Design review of a minibinder against a putative PhzA/B-like protein

The target is a putative PhzA/B-like protein from Streptomyces, or possibly one domain of it, with this sequence: MDNAQLAVKMLHSLGKDMDFFWMNAHPDLVLEFPYAPWVGLPDRLVGREDIEAYLDNFARMLPGLTFTDVRVWPYAEEDAYVLEYNGTCPSVNSYKQRYINISRFKDGKLILFREFWNTTEALRAFGGTEAIREFFTAVD

The starting design is a 94-residue helical minibinder: SRREKRQALRVLRRLRDYVDEEDARWLSEMLEQVKNNNPLTAEQLERIMELIRAAIEREEAKAAAAGAGDMSSAFQILRFLLSVAEYLYEKASQ

This is the structural model for those sequences.
């Protein structure tokens, strides 16, 4: 399985088969969400514990979110790929999302997961930034 | 665990905004219990889930009365809190 195919399988494993995801993740993996600060969320996550906590809340906020129509292109940098896909979560105000993802590999392991998504749709589906911020930020 | 404590604090702190004063005082007692590293019991979590479900029903009634197509931000918060509480209950019951 080449790394383009692996990127797609890892995308579908999020929130479902996290053992598969982490088996193929580099220890230095960074998750980036460049548009997230516009809805009150951090744009960068590192470390398995913090990433898993974020993904767990994400899965609870978007129960049954399904990715479809995945398309993959090689990125100009070696061993990097651009993924385009759609997401739907009907139970959350008919949430419909579109994504661009840049995934980079090092030594056969995912080291960068950079995902862009539509902040206007997120704000519409959750009724503003208060709900979004509440669900994804740490509570101390 | 650290994650479970954080999630319990999240539920307890936020749910107080959606209940009456008597229930809010009880939730504040539970908040102090968790802050002192005493996890919520299955019985306490059952009561918390009942409070969340009642708040959800009130939000559903508001949406129905208003003829709203989309559920409110409050509903989305409460639905999230219920999912977290159910997870904590599962852990407390093992």
């Amino acid at each position: 399985m080449d790394n383009a195919q692996l990127a797609v399988k890892m995308l579908h494993s999020l929130g479902k088969d996290m053992d598969f995801f982490w088996m193929n993740a580099h220890p230095d993996l960074v998750l980036e969400f460049p548009y997230a600060p516009w809805v009150g969320l951090p744009d960068r996550l590192v470390g398995r514990e913090d990433i898993e906590a974020y993904l767990d809340n994400f899965a609870r906020m978007l129960p049954g979110l399904t990715f479809t129509d995945v398309r993959v292109w090689p990125y100009a940098e070696e061993d990097a790929y651009v993924l385009e896909y759609n997401g739907t979560c009907p139970s959350v105000n008919s949430y419909k999302q579109r994504y661009i993802n840049i995934s980079r590999f090092k030594d056969g392991k995912l080291i960068l997961f950079r995902e862009f998504w539509n902040t206007t749709e997120a704000l519409r589906a959750f009724g503003g930034t208060e709900a979004i911020r509440e669900f994804f930020t740490a509570v101390d | 665990s650290r994650r479970e404590k954080r999630q319990a604090l999240r539920v307890l702190r936020r749910l107080r905004d959606y209940v009456d004063e008597e229930d809010a005082r009880w939730l504040s007692e539970m908040l102090e219990q968790v802050k002192n590293n005493n996890p919520l019991t299955a019985e306490q979590l059952e009561r918390i889930m009942e409070l969340i479900r009642a708040a959800i029903e009130r939000e559903e009634a508001k949406a129905a009365a208003a003829g709203a197509g989309d559920m409110s931000s409050a509903f989305q918060i409460l639905r999230f809190l219920l999912s977290v509480a159910e997870y904590l209950y599962e852990k407390a019951s093992q």

The target site includes a helical stretch from acidic E49 to R60 and M61, a loop at S91 to N93, and the C-terminal region from R124 to D140. The binder faces it with helix 1, helix 4 and the loop before helix 4. Every structure and binding effect described here is computed, not measured. Each round modifies the parent sequence, the best design so far, and only rounds that improve on it are carried forward.

Round 1 makes the replacements R2H, R6Y and F80M. In the parent, R2 forms a salt bridge with target E49, R6 grazes target V139 and D140, and F80 rests against target N57, R60 and M61. Computed binding goes down sharply. No reliable pose emerges, so the cause is unclear, though losing two positive charges near an acidic surface may contribute.

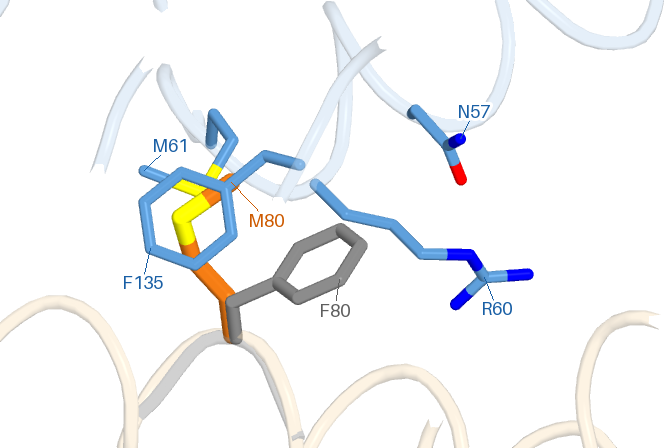
F80M on the parent's pose near target N57, R60, M61 and F135, with the old side chain gray, the new one orange and target residues blue. These views use one predicted model apiece and draw its polar contacts as dashes; a bond that most other predictions lack is treated as absent in the text.

Round 2 tries R6L, R14E and S73D. R6 is peripheral, R14 pairs with target E130 and E134, and S73 hydrogen-bonds to the backbone of target F126. The set is predicted to be strongly deleterious, and the binder cannot be placed with confidence. The target's glutamates may repel the new carboxylates.

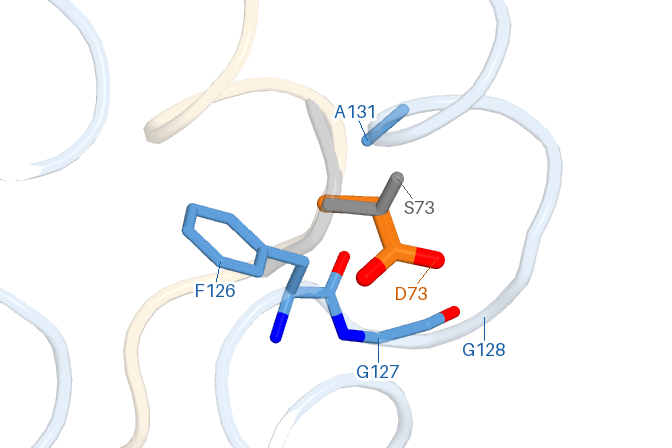
S73D on the parent's pose, beside target F126, G127, G128 and A131.

Round 3 introduces Q76L and V84I in helix 4, where Q76 lies against target F126 and V84 just reaches target R60. Computed binding goes up, and both are kept. L76 contacts target V92 as well as F126, suggesting that a nonpolar side chain suits this patch, while I84 still makes little contact. Nearby, binder R79 moves its hydrogen bonding to the backbone of target S91.

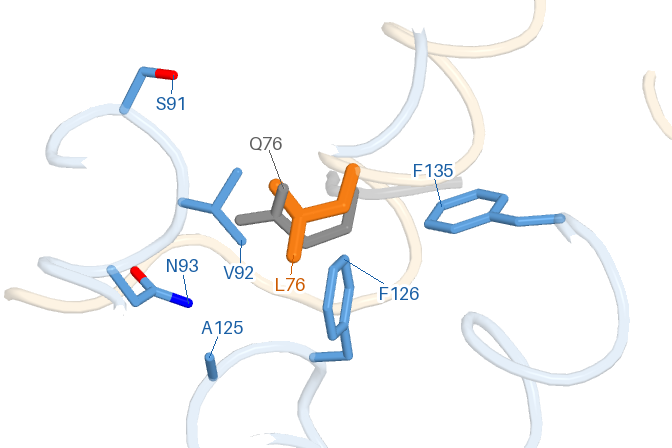
Q76L among target S91, V92, N93 and F126.

Round 4 combines R13K, R14K and R79F. R13 touches target D140, R14 bridges to target E130 and E134, and R79 bonds to target S91. The variant is expected to be a much weaker binder. K14 preserves both salt bridges, but K13 only skims the target and F79 finds no lasting partner. Phenylalanine cannot supply arginine's side-chain hydrogen bond, which may explain part of the drop.

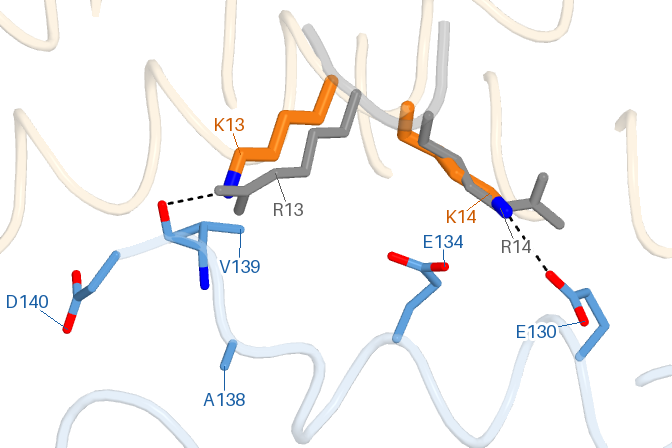
R14K and R13K with target E130, E134, V139 and D140.

Round 5 tests R10Q, L76I and F80A. R10 bonds to the backbone of target E134 and T137, L76 covers target V92 and F126, and F80 meets target N57 and R60. Computed binding goes down. Q10 bonds to target N57 and F135, I76 adds target M61, and A80 touches target R60 and F135. Binder R14 loses its bridge to target E130, but the contacts offer no clear explanation.

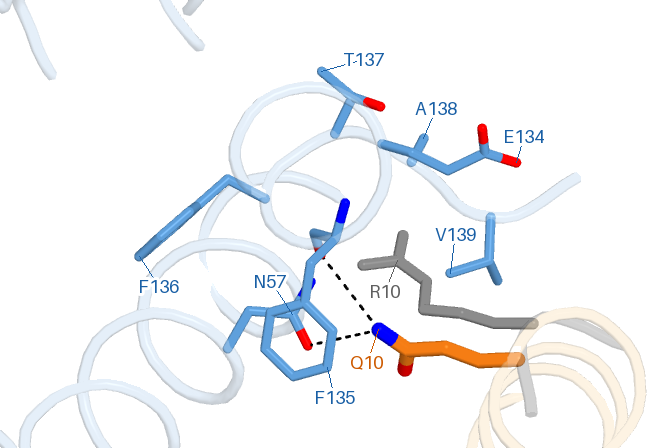
R10Q near target N57, E134, F135 and T137.

Round 6 places R3L, R10Q and R13K in helix 1. R3 brushes target E52 and D56, R10 bonds to target E134 and T137, and R13 leans on target D140. The combination is predicted to be beneficial and becomes the parent sequence. L3 packs against target E52 and A53, while Q10 and K13 bond to the backbone of target F135 and V139, respectively. A closer fit along the helix is plausible, though no replacement can be credited alone.

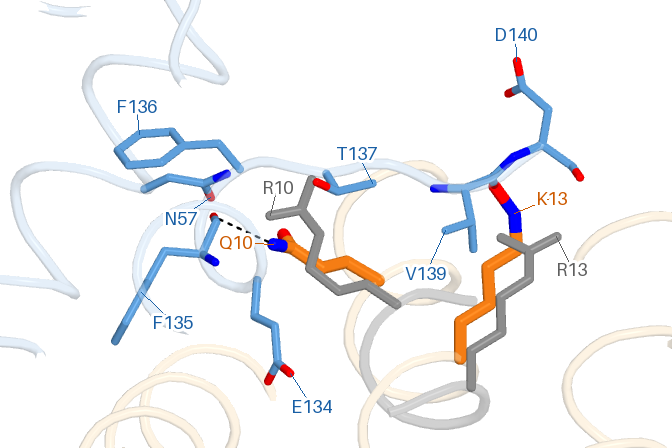
R10Q and R13K with target N57, F135, V139 and D140.

Round 7 pairs D70E with F80A. D70 sits against target N93, and F80 against target N57, R60 and F135. A stronger binder is expected, so both carry forward. E70 forms a salt bridge with target R124, probably helped by its extra methylene. A80 touches target R60, M61 and F135, suggesting that this spot can be packed without a ring. Since R10Q and F80A both appear in improved designs, L76I becomes the suspect in round 5, although the backgrounds differ.

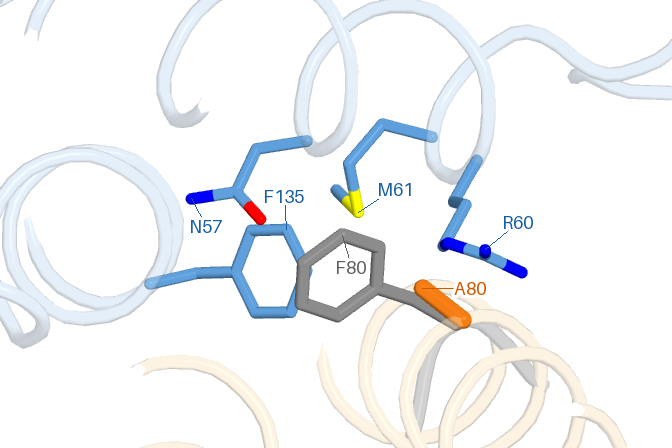
F80A facing target N57, R60, M61 and F135.

Round 8 makes N36G in helix 2 and F75Y in helix 4, where neither old residue has steady contact with the target. The pair is predicted to be deleterious. The new residues also stay off the interface, and binder M71 loses contact with target S91. The effect may be indirect, perhaps through glycine loosening its helix.

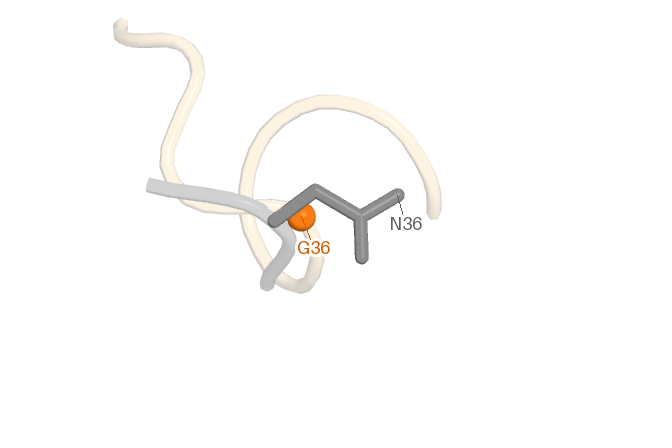
N36G, with no target residue close enough to show.

Round 9 brings E70Y, R79V and S83T. E70 pairs with target R124, while R79 and S83 hydrogen-bond to target S91 and R60, respectively. Computed binding falls steeply, leaving no dependable pose. Tyrosine lacks the negative charge, valine lacks a side-chain donor, and two β-branched residues may strain helix 4. Any of these could matter.

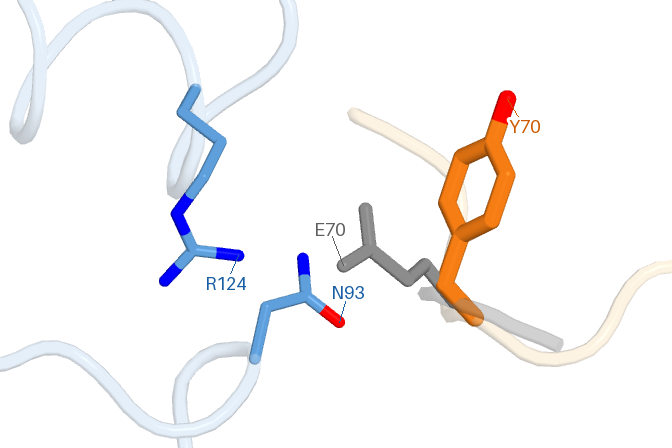
E70Y on the parent's pose beside target N93 and R124.

Round 10 tries L9K and Y87D. L9 has no persistent target contact, and Y87 only grazes target R60. Computed binding goes up, and the parent sequence takes both. K9 reaches target V139 and bonds to its backbone, while D87 forms a salt bridge with target R60. Giving two underused positions polar partners likely outweighs the loss of the bridge from binder R14 to target E134, where a backbone hydrogen bond forms instead.

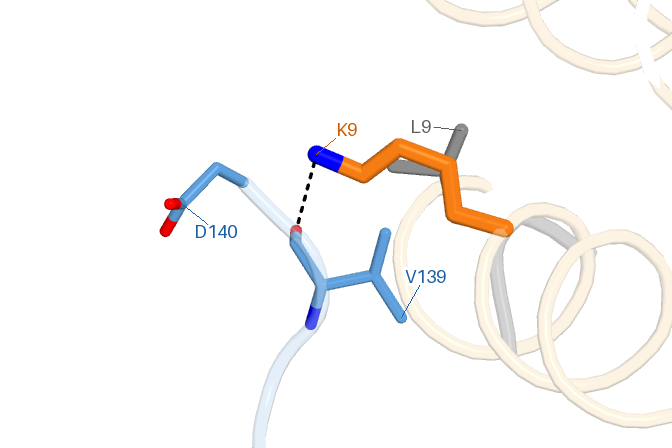
L9K beside target V139 and D140.

Round 11 combines K9G, K35Q and L81P. K9 holds target V139, K35 lightly touches target D140, and L81 packs against target F135. The prediction is a far weaker binder. None of the new residues keeps a steady contact, and binder Q10 also lets go of target F135. Proline and glycine both favor helices poorly, so they probably unsettle the two interface helices besides removing contacts.

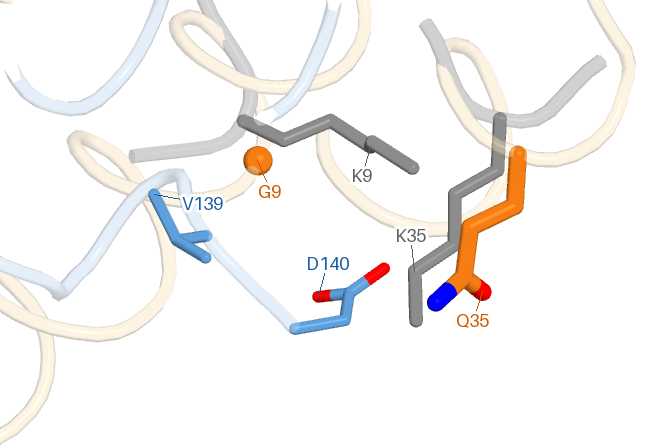
K9G and K35Q with target V139 and D140.

Round 12 introduces M71P and L81Q. M71 lies on target S91 and N93 and bonds through its backbone to the latter, while L81 meets target F135. These replacements are predicted to be highly deleterious, with no trustworthy pose. Proline may distort the loop or remove a needed backbone donor, and polar glutamine is probably a poor partner for the aromatic ring.

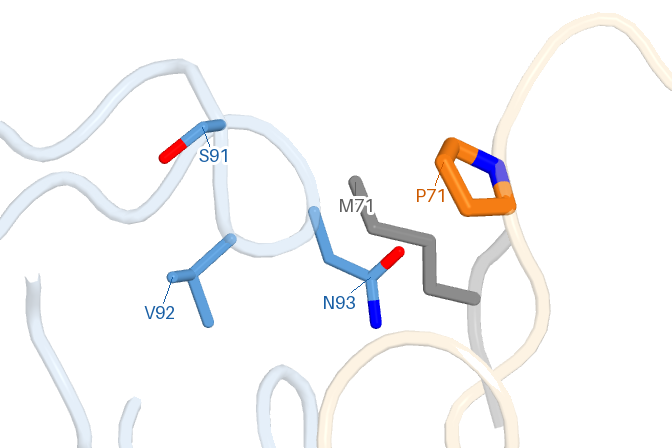
M71P near target S91, V92 and N93.

Round 13 tests L3V and Q7R. L3 contacts target E52 and A53, and Q7 hydrogen-bonds to target D56. Computed binding goes down. The shorter V3 loses its packing, while R7 gains a salt bridge with target D56 but approaches the positive charge of target R60. Repulsion and lost packing may cost more than the new bonds return.

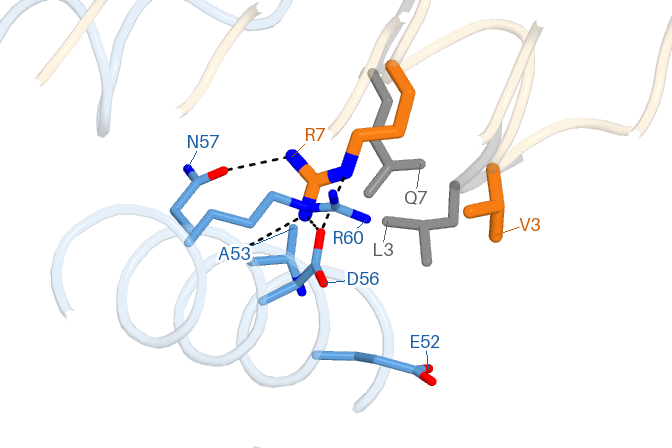
Q7R and L3V along target E52, A53, D56, N57 and R60.

Round 14 makes Q10F and I84V. Q10 bonds to target N57 and the backbone of F135, and I84 now touches target R60 and F135. The result is expected to be a much weaker binder. F10 still packs against target F135 but makes neither hydrogen bond, V84 no longer reaches that ring, and binder K9 loses target V139. Nonpolar contact at position 10 seems a poor substitute for the amide, though V84 may share the blame.

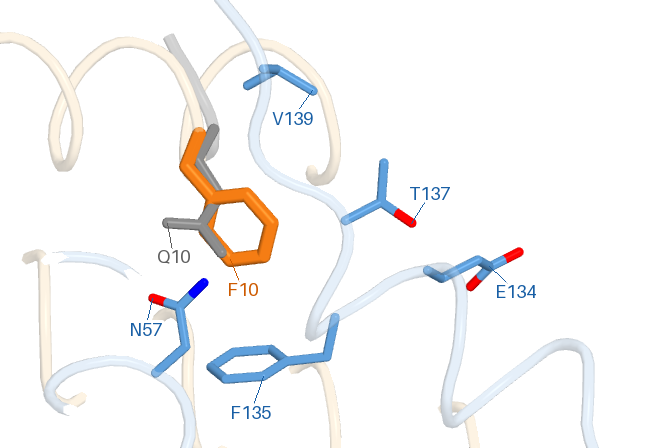
Q10F among target N57, E134, F135 and V139.

Round 15 tries K13R, R14K and K35H. K13 rests on target V139, R14 bonds to the backbone of target E134 and T137, and K35 skims target D140. The set is predicted to be deleterious. R13 keeps the packing, H35 has no stable contact, and K14 loses the bond to target T137. Arginine's broad guanidinium group may span the two backbone sites better than lysine's amine.

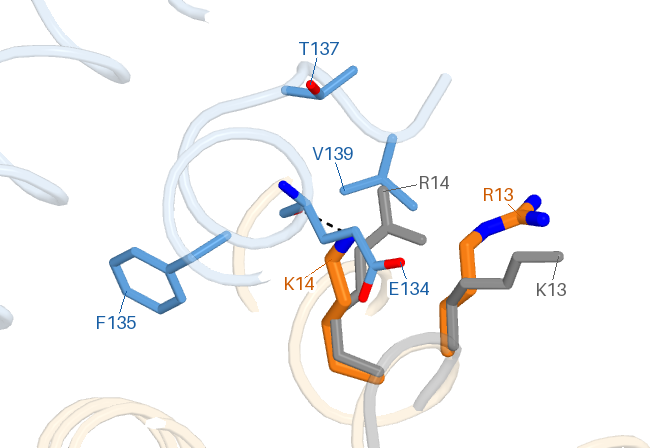
R14K and K13R with target E134, F135, T137 and V139.

Round 16 pairs L76M with I84L. L76 sits on target V92 and F126, and I84 on target R60 and F135. Computed binding goes down by a large margin. Both new residues keep the same partners, so their own contacts do not explain the drop. Binder M71 and R79 lose packing against target S91, hinting that altered side-chain shapes disturb the surrounding fit.

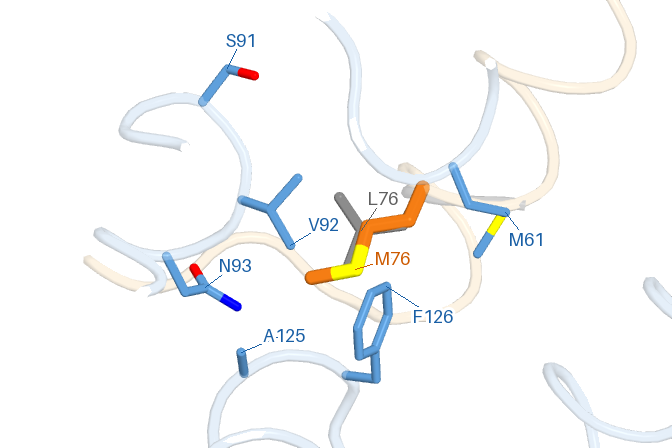
L76M among target M61, S91, V92 and F126.

The best design overall comes from round 10 and is expected to be a much stronger binder than the start, with a confidently predicted interface. It carries R3L, L9K, R10Q, R13K, D70E, Q76L, F80A, V84I and Y87D: SRLEKRQAKQVLKRLRDYVDEEDARWLSEMLEQVKNNNPLTAEQLERIMELIRAAIEREEAKAAAAGAGEMSSAFLILRALLSIAEDLYEKASQ

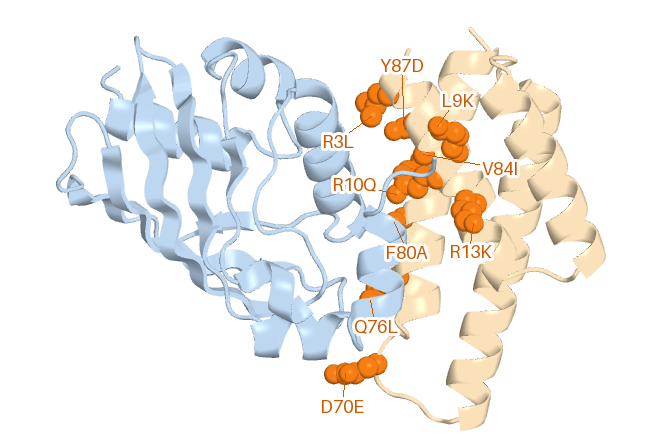
The final complex, with the target pale blue, the binder pale orange and side chains that differ from the start as orange spheres.

The predictions favor a nonpolar center on binder helix 4, with L76 against target V92 and F126, and I77, a small A80, L81 and I84 around target F135. Polar contacts frame it: binder E70 pairs with target R124, binder M71 and R79 bond to the target's S91 to N93 loop, and binder S83 and acidic D87 engage target R60. On helix 1, they favor R2 and R6 opposite target E49 and D50, leucine at position 3, and neutral amides at 7 and 10. Long hydrogen-bond donors at 9 and 14 reach the target's C-terminal backbone.

Because every round changes several residues, preferences at single positions remain inferences. With that limit, the predictions argue against proline or glycine at interface positions, a positive charge at 7 beside target R60, an aromatic ring at 10, replacing arginine at 14 or 79, and assuming that similar nonpolar side chains are interchangeable at 76 and 84.